# Side-chain changes in a nanobody designed against a bacterial cation transport regulator

Target sequence: MPYKTIKDLPEGVQHVLPHHAQEIYRAAYNNAHSQYFKKDTRRDPEDSLEEICHRVAWGAVKVVYRKNAQGKWVEK

Starting nanobody sequence: EVQLVESGGGVVQPGGSLRLSCVASRIDVRRSMMAWYRQTPGNQRDWLATILPDGDTFYADSVKGRFTVSRDNAKNTVYLQMNSLRPEDTALYYCRDDIRDYWGQGTLVTVSS

Co-folded model of the target and the binder:
């Protein structure tokens, strides 16, 4: 199910990421959910739709943000 | 249905160490966002640590540097190594599959003199 607001994201995501990164996460998750729902015949049988969408969402965040030496998430 | 079983809790002196285990069934810990939480009486559960499918880990500021989350994919098990334990770490510790919102029953850790 697509996330309507960042408050709906998994608690661990909300605790780890700054707000802007959470919006990137939410947008990427929702886009992947729409895309992979329509392509279920090509889905890896060991992956669930939820696992794929969360993996894509984290990937999108990591394109824009990185964890610095102090463990904080900053824009690249 | 998914089952998560925590173990390894106990009584330990301040400065001591414990390793908690979370054995999962009916999910693959390699493909999920696995997390540890803790709860003290009368309070909400607090997030402590998360391990991602790619192996990246994240920690709450309160435990960073003292706790380490890891997993053993062959045993489908997630671990929480807790070092330099303090009395304020006393709590019921839970493993959670954050993707599916499944919780274990918890394992009690008591840190006292």
């Amino acid at each position: 199910m697509p996330y309507k607001t960042i408050k709906d994201l998994p608690e661990g995501v909300q605790h780890v990421l700054p707000h802007h990164a959470q919006e990137i996460y939410r947008a990427a998750y929702n886009n992947a959910h729409s895309q992979y729902f329509k392509k279920d015949t090509r889905r890896d049988p060991e992956d669930s739709l939820e696992e794929i969408c969360h993996r894509v969402a984290w990937g999108a965040v990591k394109v824009v943000y990185r964890k610095n030496a102090q463990g904080k998430w900053v824009e690249k | 249905e998914v089952q998560l079983v925590e173990s390894g809790g106990g009584v330990v002196q301040p400065g001591g160490s414990l390793r908690l285990s979370c054995v999962a069934s009916r999910i693959d810990v390699r493909r999920s966002m696995m997390a540890w939480y803790r709860q003290t009486p009368g309070n909400q559960r607090d997030w402590l640590a998360t391990i991602l499918p790619d192996g990246d880990t994240f920690y709450a500021d309160s435990v960073k540097g003292r706790f380490t989350v890891s997993r053993d994919n062959a045993k489908n098990t997630v671990y929480l190594q807790m070092n330099s334990l303090r009395p304020e770490d006393t709590a019921l510790y839970y493993c959670r599959d954050d993707i599916r919102d499944y919780w274990g029953q918890g394992t009690l850790v008591t840190v006292s003199s």

The site on the cation transport regulator is largely helical. Target P10, G12, V16, W58 and W73 offer nonpolar surface, E46, D47, E50 and E51 form an acidic patch near H54, and K62 and K67 supply positive charge. The starting nanobody meets this site with all three CDRs and with framework residues Y37 and W47. Both chains are numbered sequentially, without an antibody numbering scheme.

All structures and binding outcomes described here are computed, and none has been measured. Each mutant is made from the best design so far and compared with it.

## 1. T57Y

T57Y, in CDR2, is predicted to bind better and is carried forward. Both residues hydrogen-bond to target K67 through the backbone, which does not require a particular side chain. The tyrosine adds no contact, and binder F58 loses its packing against K67, so the contacts leave the gain unexplained.

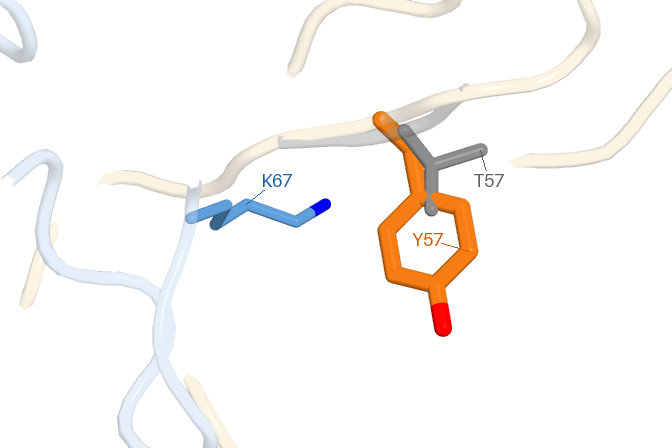
T57Y beside target K67, with the old side chain in gray, the new one in orange and target residues in blue. Dashes in these pictures mark polar contacts in a single prediction; the text follows the consensus of the predictions, so the two can differ.

## 2. I99T/R100H

The predicted effect of I99T/R100H, in CDR3, is positive, and both changes are kept. Threonine retains isoleucine's contacts with target E50, E51 and H54. Histidine stays against target E51, replacing the arginine's salt bridge with hydrogen bonds to S48 and E51, while binder M33 gains contact with target H54. Compact polar side chains may suit this acidic patch, although the contributions of the two changes cannot be separated.

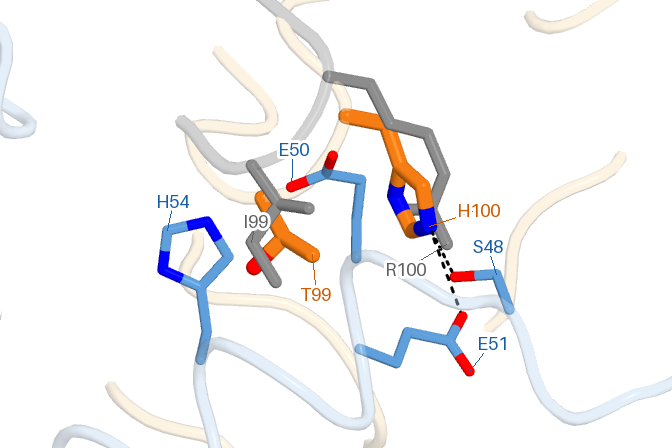
I99T/R100H with target S48, E50, E51 and H54.

## 3. D56G

D56G is predicted to bind much worse. In the best design so far, this CDR2 aspartate forms a salt bridge with target K67, whereas glycine makes no lasting contact. Losing the charge pair is the likeliest cause, though glycine may also loosen the loop.

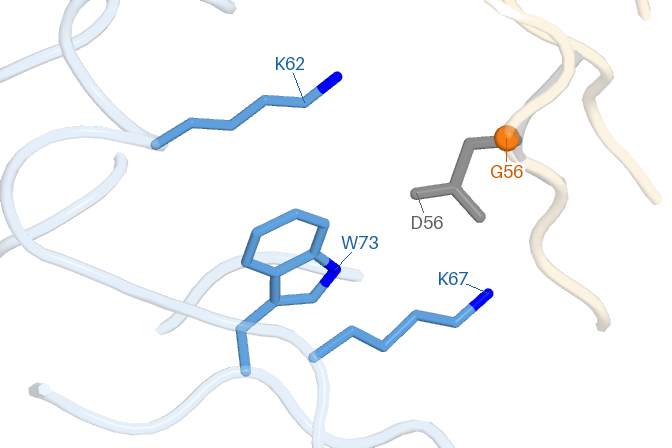
D56G with target K62, K67 and W73.

## 4. T99V

T99V has a negative predicted effect. Valine resembles threonine in shape and meets the same target residues, E50, E51 and H54, but carries a methyl group in place of the hydroxyl. The contacts do not distinguish them; a reasonable inference is that this charged, polar surface prefers a partly polar neighbor.

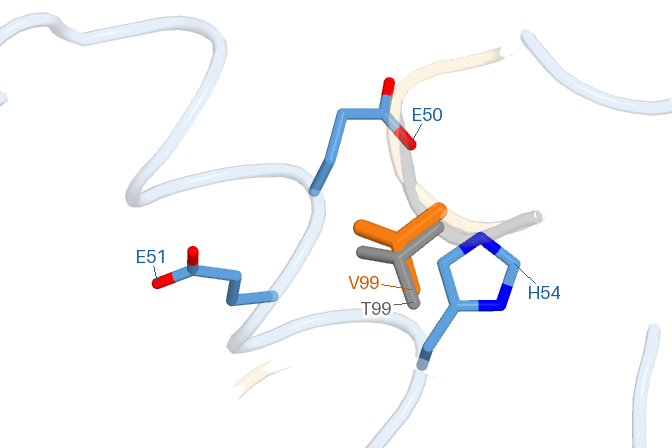
T99V against target E50, E51 and H54.

## 5. T50P/T99Y

With T50P/T99Y, the design is predicted to bind far worse. Binder T50, in CDR2, only grazes target G12, and proline loses even that. Tyrosine at 99 keeps target H54 and hydrogen-bonds to target W58, but leaves E50 and E51.

Other contacts shift too. Binder R96 gains a salt bridge to target E11, but binder R31 loses one to E51, and binder M33 trades target P10 and H54 for G12. The bulky ring may displace CDR3, or proline may distort the backbone of CDR2.

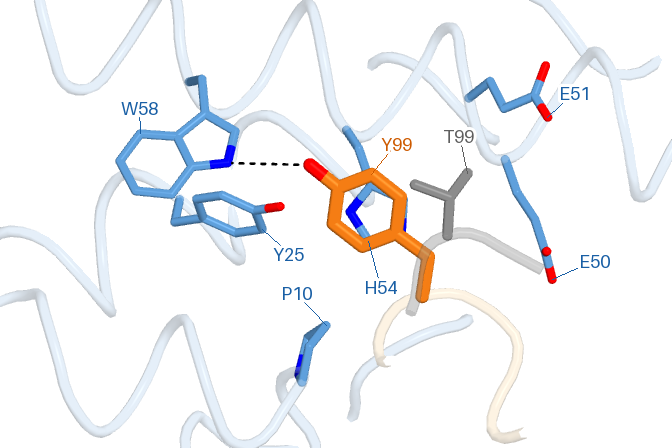
T99Y with target P10, Y25, E50, E51, H54 and W58.

## 6. D56N/D98E

The predicted effect of D56N/D98E is strongly negative. Asparagine keeps the size of binder D56 without its charge, and the salt bridge to target K67 fades to a marginal contact. In CDR3, the longer glutamate settles against target P10 and hydrogen-bonds to the backbone of E11 and G12, while binder W47 loses contact with E11. Together with D56G, this suggests that position 56 needs its charge, although D98E may share in the loss.

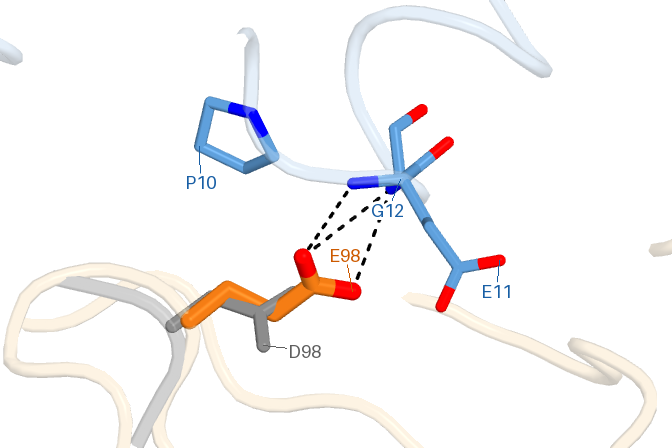
D98E beside target P10, E11 and G12.

## 7. T50Y/L52A

T50Y/L52A is predicted to bind much worse. The complex cannot be modelled reliably, so the new contacts are unknown. Beforehand, binder T50 lies at the edge of target G12 and binder L52 rests on target W58. Tyrosine could crowd the former, and alanine could leave the tryptophan ring uncovered.

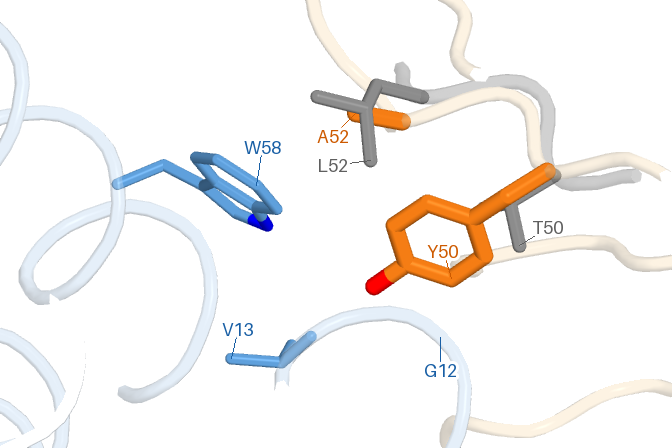
T50Y/L52A with target G12, V13 and W58.

## 8. L52N/F58R

For L52N/F58R, the predicted effect is large and negative. Asparagine at 52 makes only faint contact with target W58. Arginine at 58 keeps target V16 and W58 but gives up the phenylalanine's contacts with K67 and W73. Both CDR2 changes put polar groups on a hydrophobic surface, and the arginine brings positive charge near a target lysine, so either could be responsible.

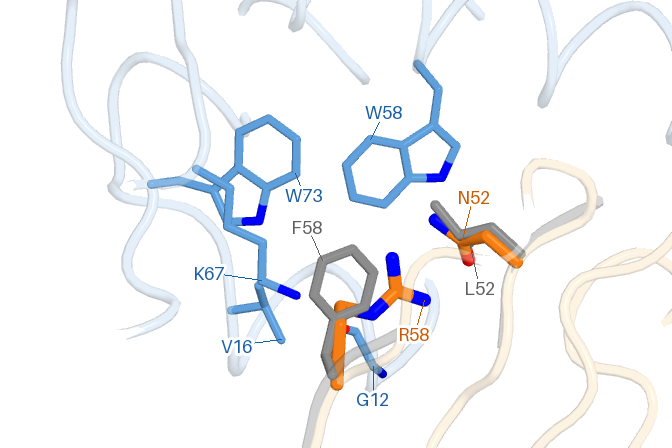
L52N/F58R with target G12, V16, W58, K67 and W73.

## 9. F58L

F58L is predicted to bind better and joins the best design so far. Leucine retains target V16, W58 and W73, releases K67 and gains G12. The improvement comes even though binder R31 loses its salt bridge to target E51 and binder M33 loses contact with target W58. An aromatic ring appears unnecessary here, and the smaller hydrophobic side chain may fit more closely against the helix bearing target G12 and V16.

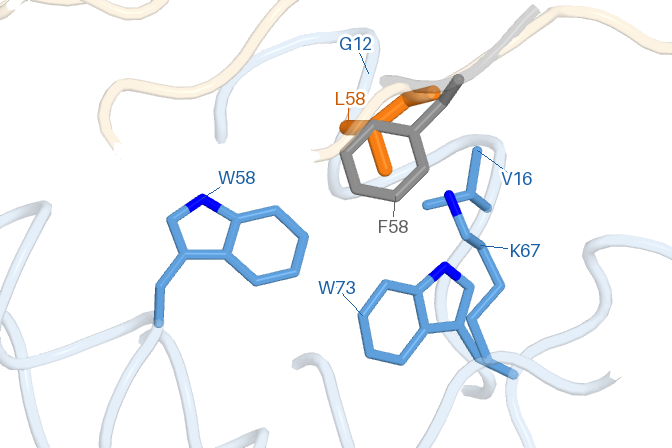
F58L among target G12, V16, W58, K67 and W73.

## 10. R31Y/T50Y

R31Y/T50Y has a strongly negative predicted effect, and no dependable binding arrangement emerges. Binder R31, in CDR1, previously lies against target E51, so tyrosine removes a positive charge from beside the acidic patch. T50Y also appears in mutant 7, which likewise lacks a reliable model. This casts suspicion on a large ring near target G12, without clearing R31Y.

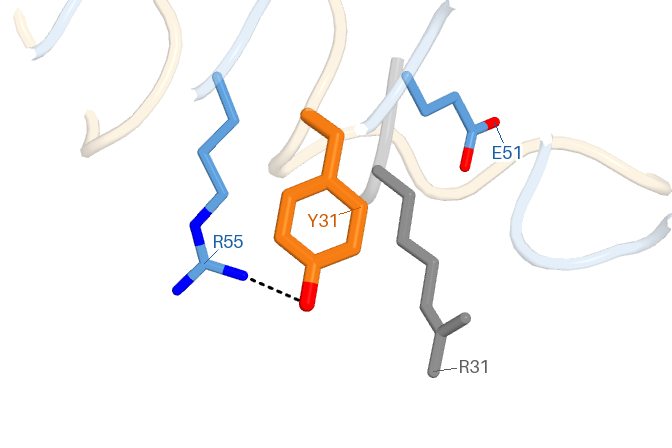
R31Y near target E51 and R55.

## 11. L58I/H100I

The L58I/H100I mutant is predicted to bind far worse, and its placement on the target is uncertain. Isoleucine at 58 branches closer to the backbone than leucine, which could spoil the fit among target G12, V16, W58 and W73. At 100, it cannot reproduce the histidine's hydrogen bond to target E51. Neither explanation can be checked against new contacts.

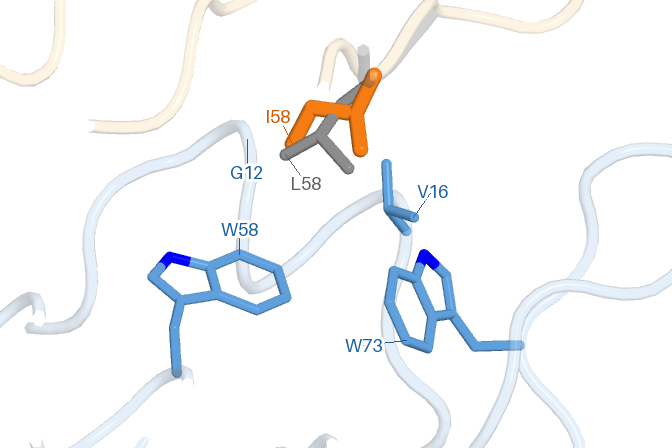
L58I with target G12, V16, W58 and W73.

## 12. M33Q/D56V

M33Q/D56V is also predicted to bind much worse, with no trustworthy model of the complex. In the best design so far, binder M33 in CDR1 contacts target P10 and H54, and binder D56 pairs with both K62 and K67. Glutamine makes the first position polar, and valine removes the charge from the second. Given D56G, the lost charge might suffice, so little can be concluded about position 33.

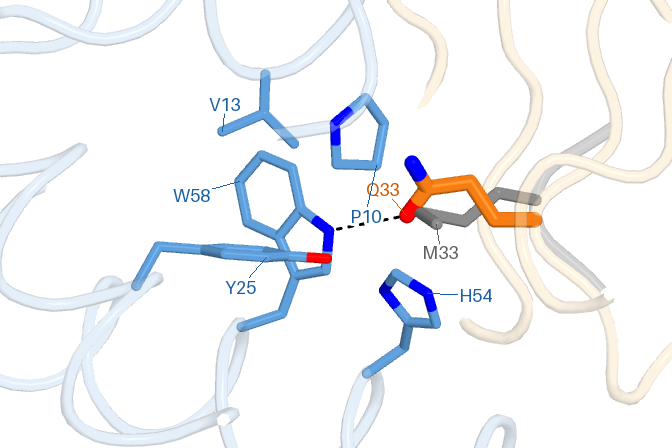
M33Q with target P10, V13, Y25, H54 and W58.

## 13. D54S/Y102D

The predicted effect of D54S/Y102D is negative. Serine gives up the salt bridge between binder D54, in CDR2, and target K62, and merely brushes target R55 and W58. Position 102, in CDR3, has no persistent target contact with either residue. Binder L58 also loses target W73, and binder H100 loses its hydrogen bond to E51. The missing salt bridge is the most direct explanation, but Y102D could act through the shape of CDR3.

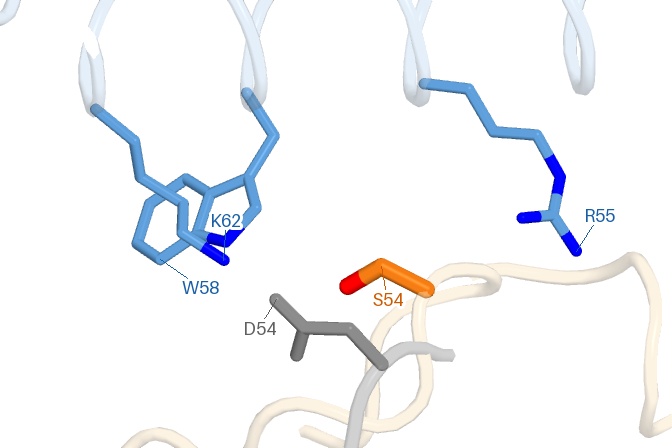
D54S with target R55, W58 and K62.

## 14. D28T/Y57T

D28T/Y57T is predicted to bind better, and both changes are carried forward. Position 28, in CDR1, stays out of regular contact with the target. Position 57 returns to its original threonine and keeps the backbone hydrogen bond to target K67. The contacts do not account for the gain. Removing a negative charge might help against the target's acidic patch, but D28T is not tested alone. The tyrosine from mutant 1 is evidently dispensable in this background.

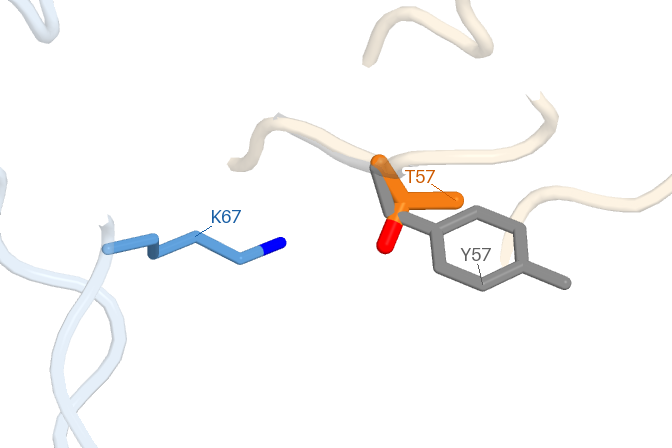
Y57T beside target K67.

## 15. T50F

On its own, T50F is predicted to bind worse. Phenylalanine turns a glancing contact with target G12 into packing against G12 and V13, but its neighbors rearrange. Binder L58 loses G12, binder Y37 loses target E11, and binder D46 comes close to the like charge of E11. Although binder W47 gains a backbone hydrogen bond to E11, the ring seems to disturb more than it adds, in keeping with both mutants containing T50Y.

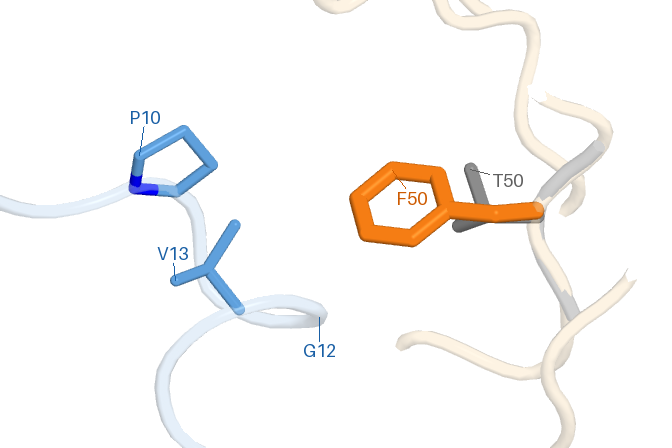
T50F with target P10, G12 and V13.

## 16. H100S

H100S has a large negative predicted effect. In the best design so far, the histidine hydrogen-bonds to target S48 and lies against E51, whereas serine holds no stable contact. Polarity alone therefore seems insufficient: the side chain probably needs enough length and surface to reach the acidic patch.

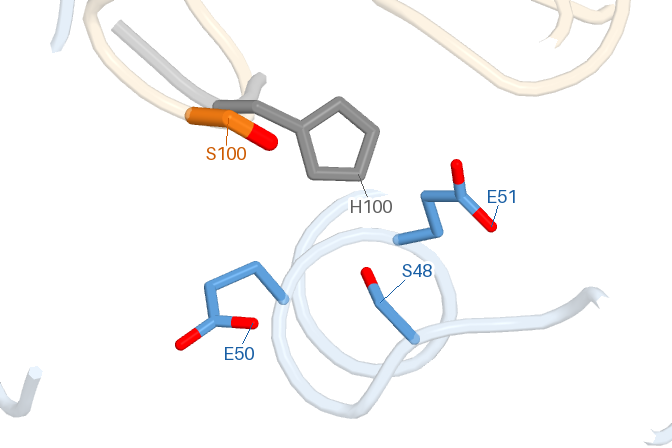
H100S with target S48, E50 and E51.

## 17. T50S/L58F

With T50S/L58F, the design is predicted to bind much worse. Serine, like threonine, only skims target G12. The restored phenylalanine regains target K67 but loses G12, while binder D56 loses its salt bridge to K62 and binder W47 loses target E11. The direction agrees with the preference for leucine in mutant 9, although removing the threonine's methyl group may add to the loss.

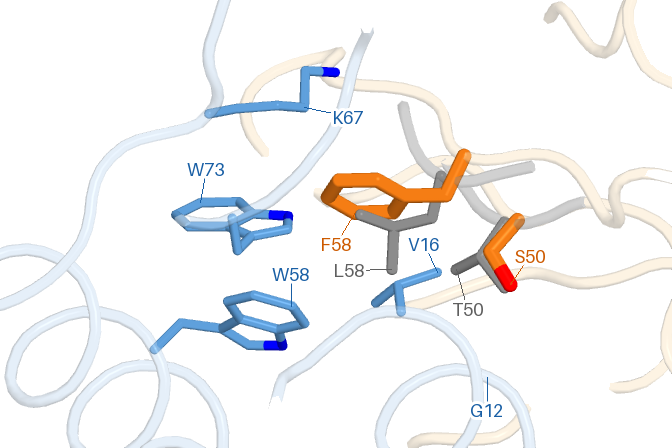
T50S/L58F with target G12, V16, W58, K67 and W73.

## 18. S32A/Y59F

S32A/Y59F is predicted to bind about equally well and is not adopted. Each change removes a hydroxyl at the margin of the interface. Position 32, in CDR1, loses a faint contact with target E51, and position 59, in CDR2, remains in light contact with target V16. Neither hydroxyl appears to contribute much.

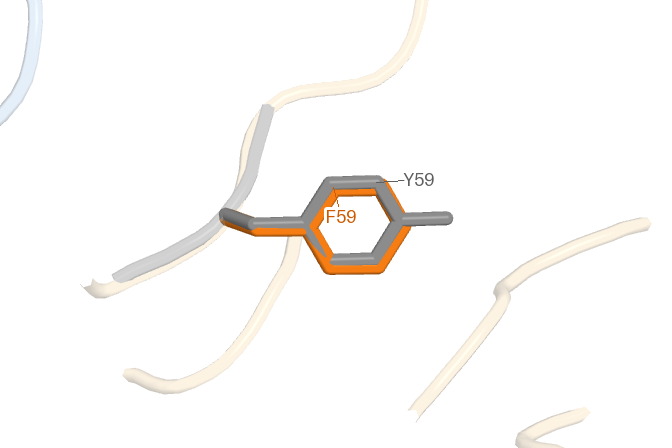
Y59F, with no target residue close enough to be drawn.

## The final design and what the target favors

The best design overall is mutant 14, which differs from the start by D28T/F58L/I99T/R100H. It is predicted to bind much better than the starting nanobody, and its interface is modelled with confidence.

Final nanobody sequence: EVQLVESGGGVVQPGGSLRLSCVASRITVRRSMMAWYRQTPGNQRDWLATILPDGDTLYADSVKGRFTVSRDNAKNTVYLQMNSLRPEDTALYYCRDDTHDYWGQGTLVTVSS

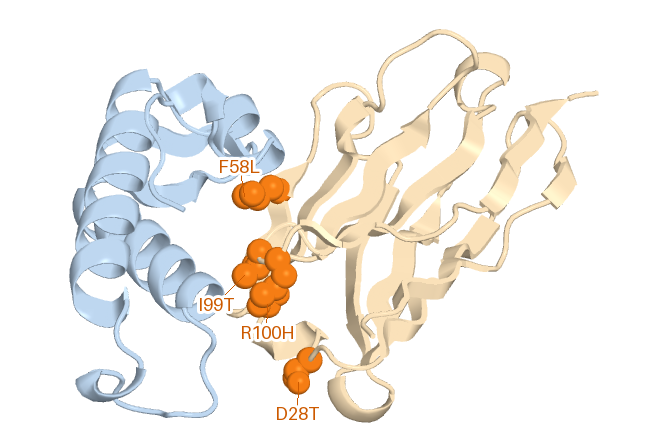
The final complex, with the target in pale blue, the binder in pale orange and side chains that differ from the start as orange spheres.

The predictions favor a hydrophobic center with charged and polar residues around it. At binder position 58, leucine is preferred to phenylalanine for covering target G12, V16, W58 and W73. Binder L52 also covers target W58, and M33 meets target P10 and H54, though both are changed only in pairs. Framework W47 lies along target E11, G12, H15 and V16, and Y37 against E11; neither is varied.

Facing target K62 and K67, the predictions favor aspartates at binder positions 54 and 56, with firmer evidence for 56. Position 57 binds K67 through its backbone and accepts threonine or tyrosine. At the acidic patch, they favor a small polar threonine at 99 and a histidine at 100 that reaches target S48 and E51. Binder R31 pairs with target D47 there, despite lying near the like charge of R55.

The changes to avoid are neutralizing the CDR2 aspartates, making position 99 nonpolar, shortening 100 to serine and, more tentatively, placing polar groups at 52 or 58. Position 50 is best left as threonine, since every mutant that replaces it is predicted to bind worse, even when an aromatic ring there adds contact with the target.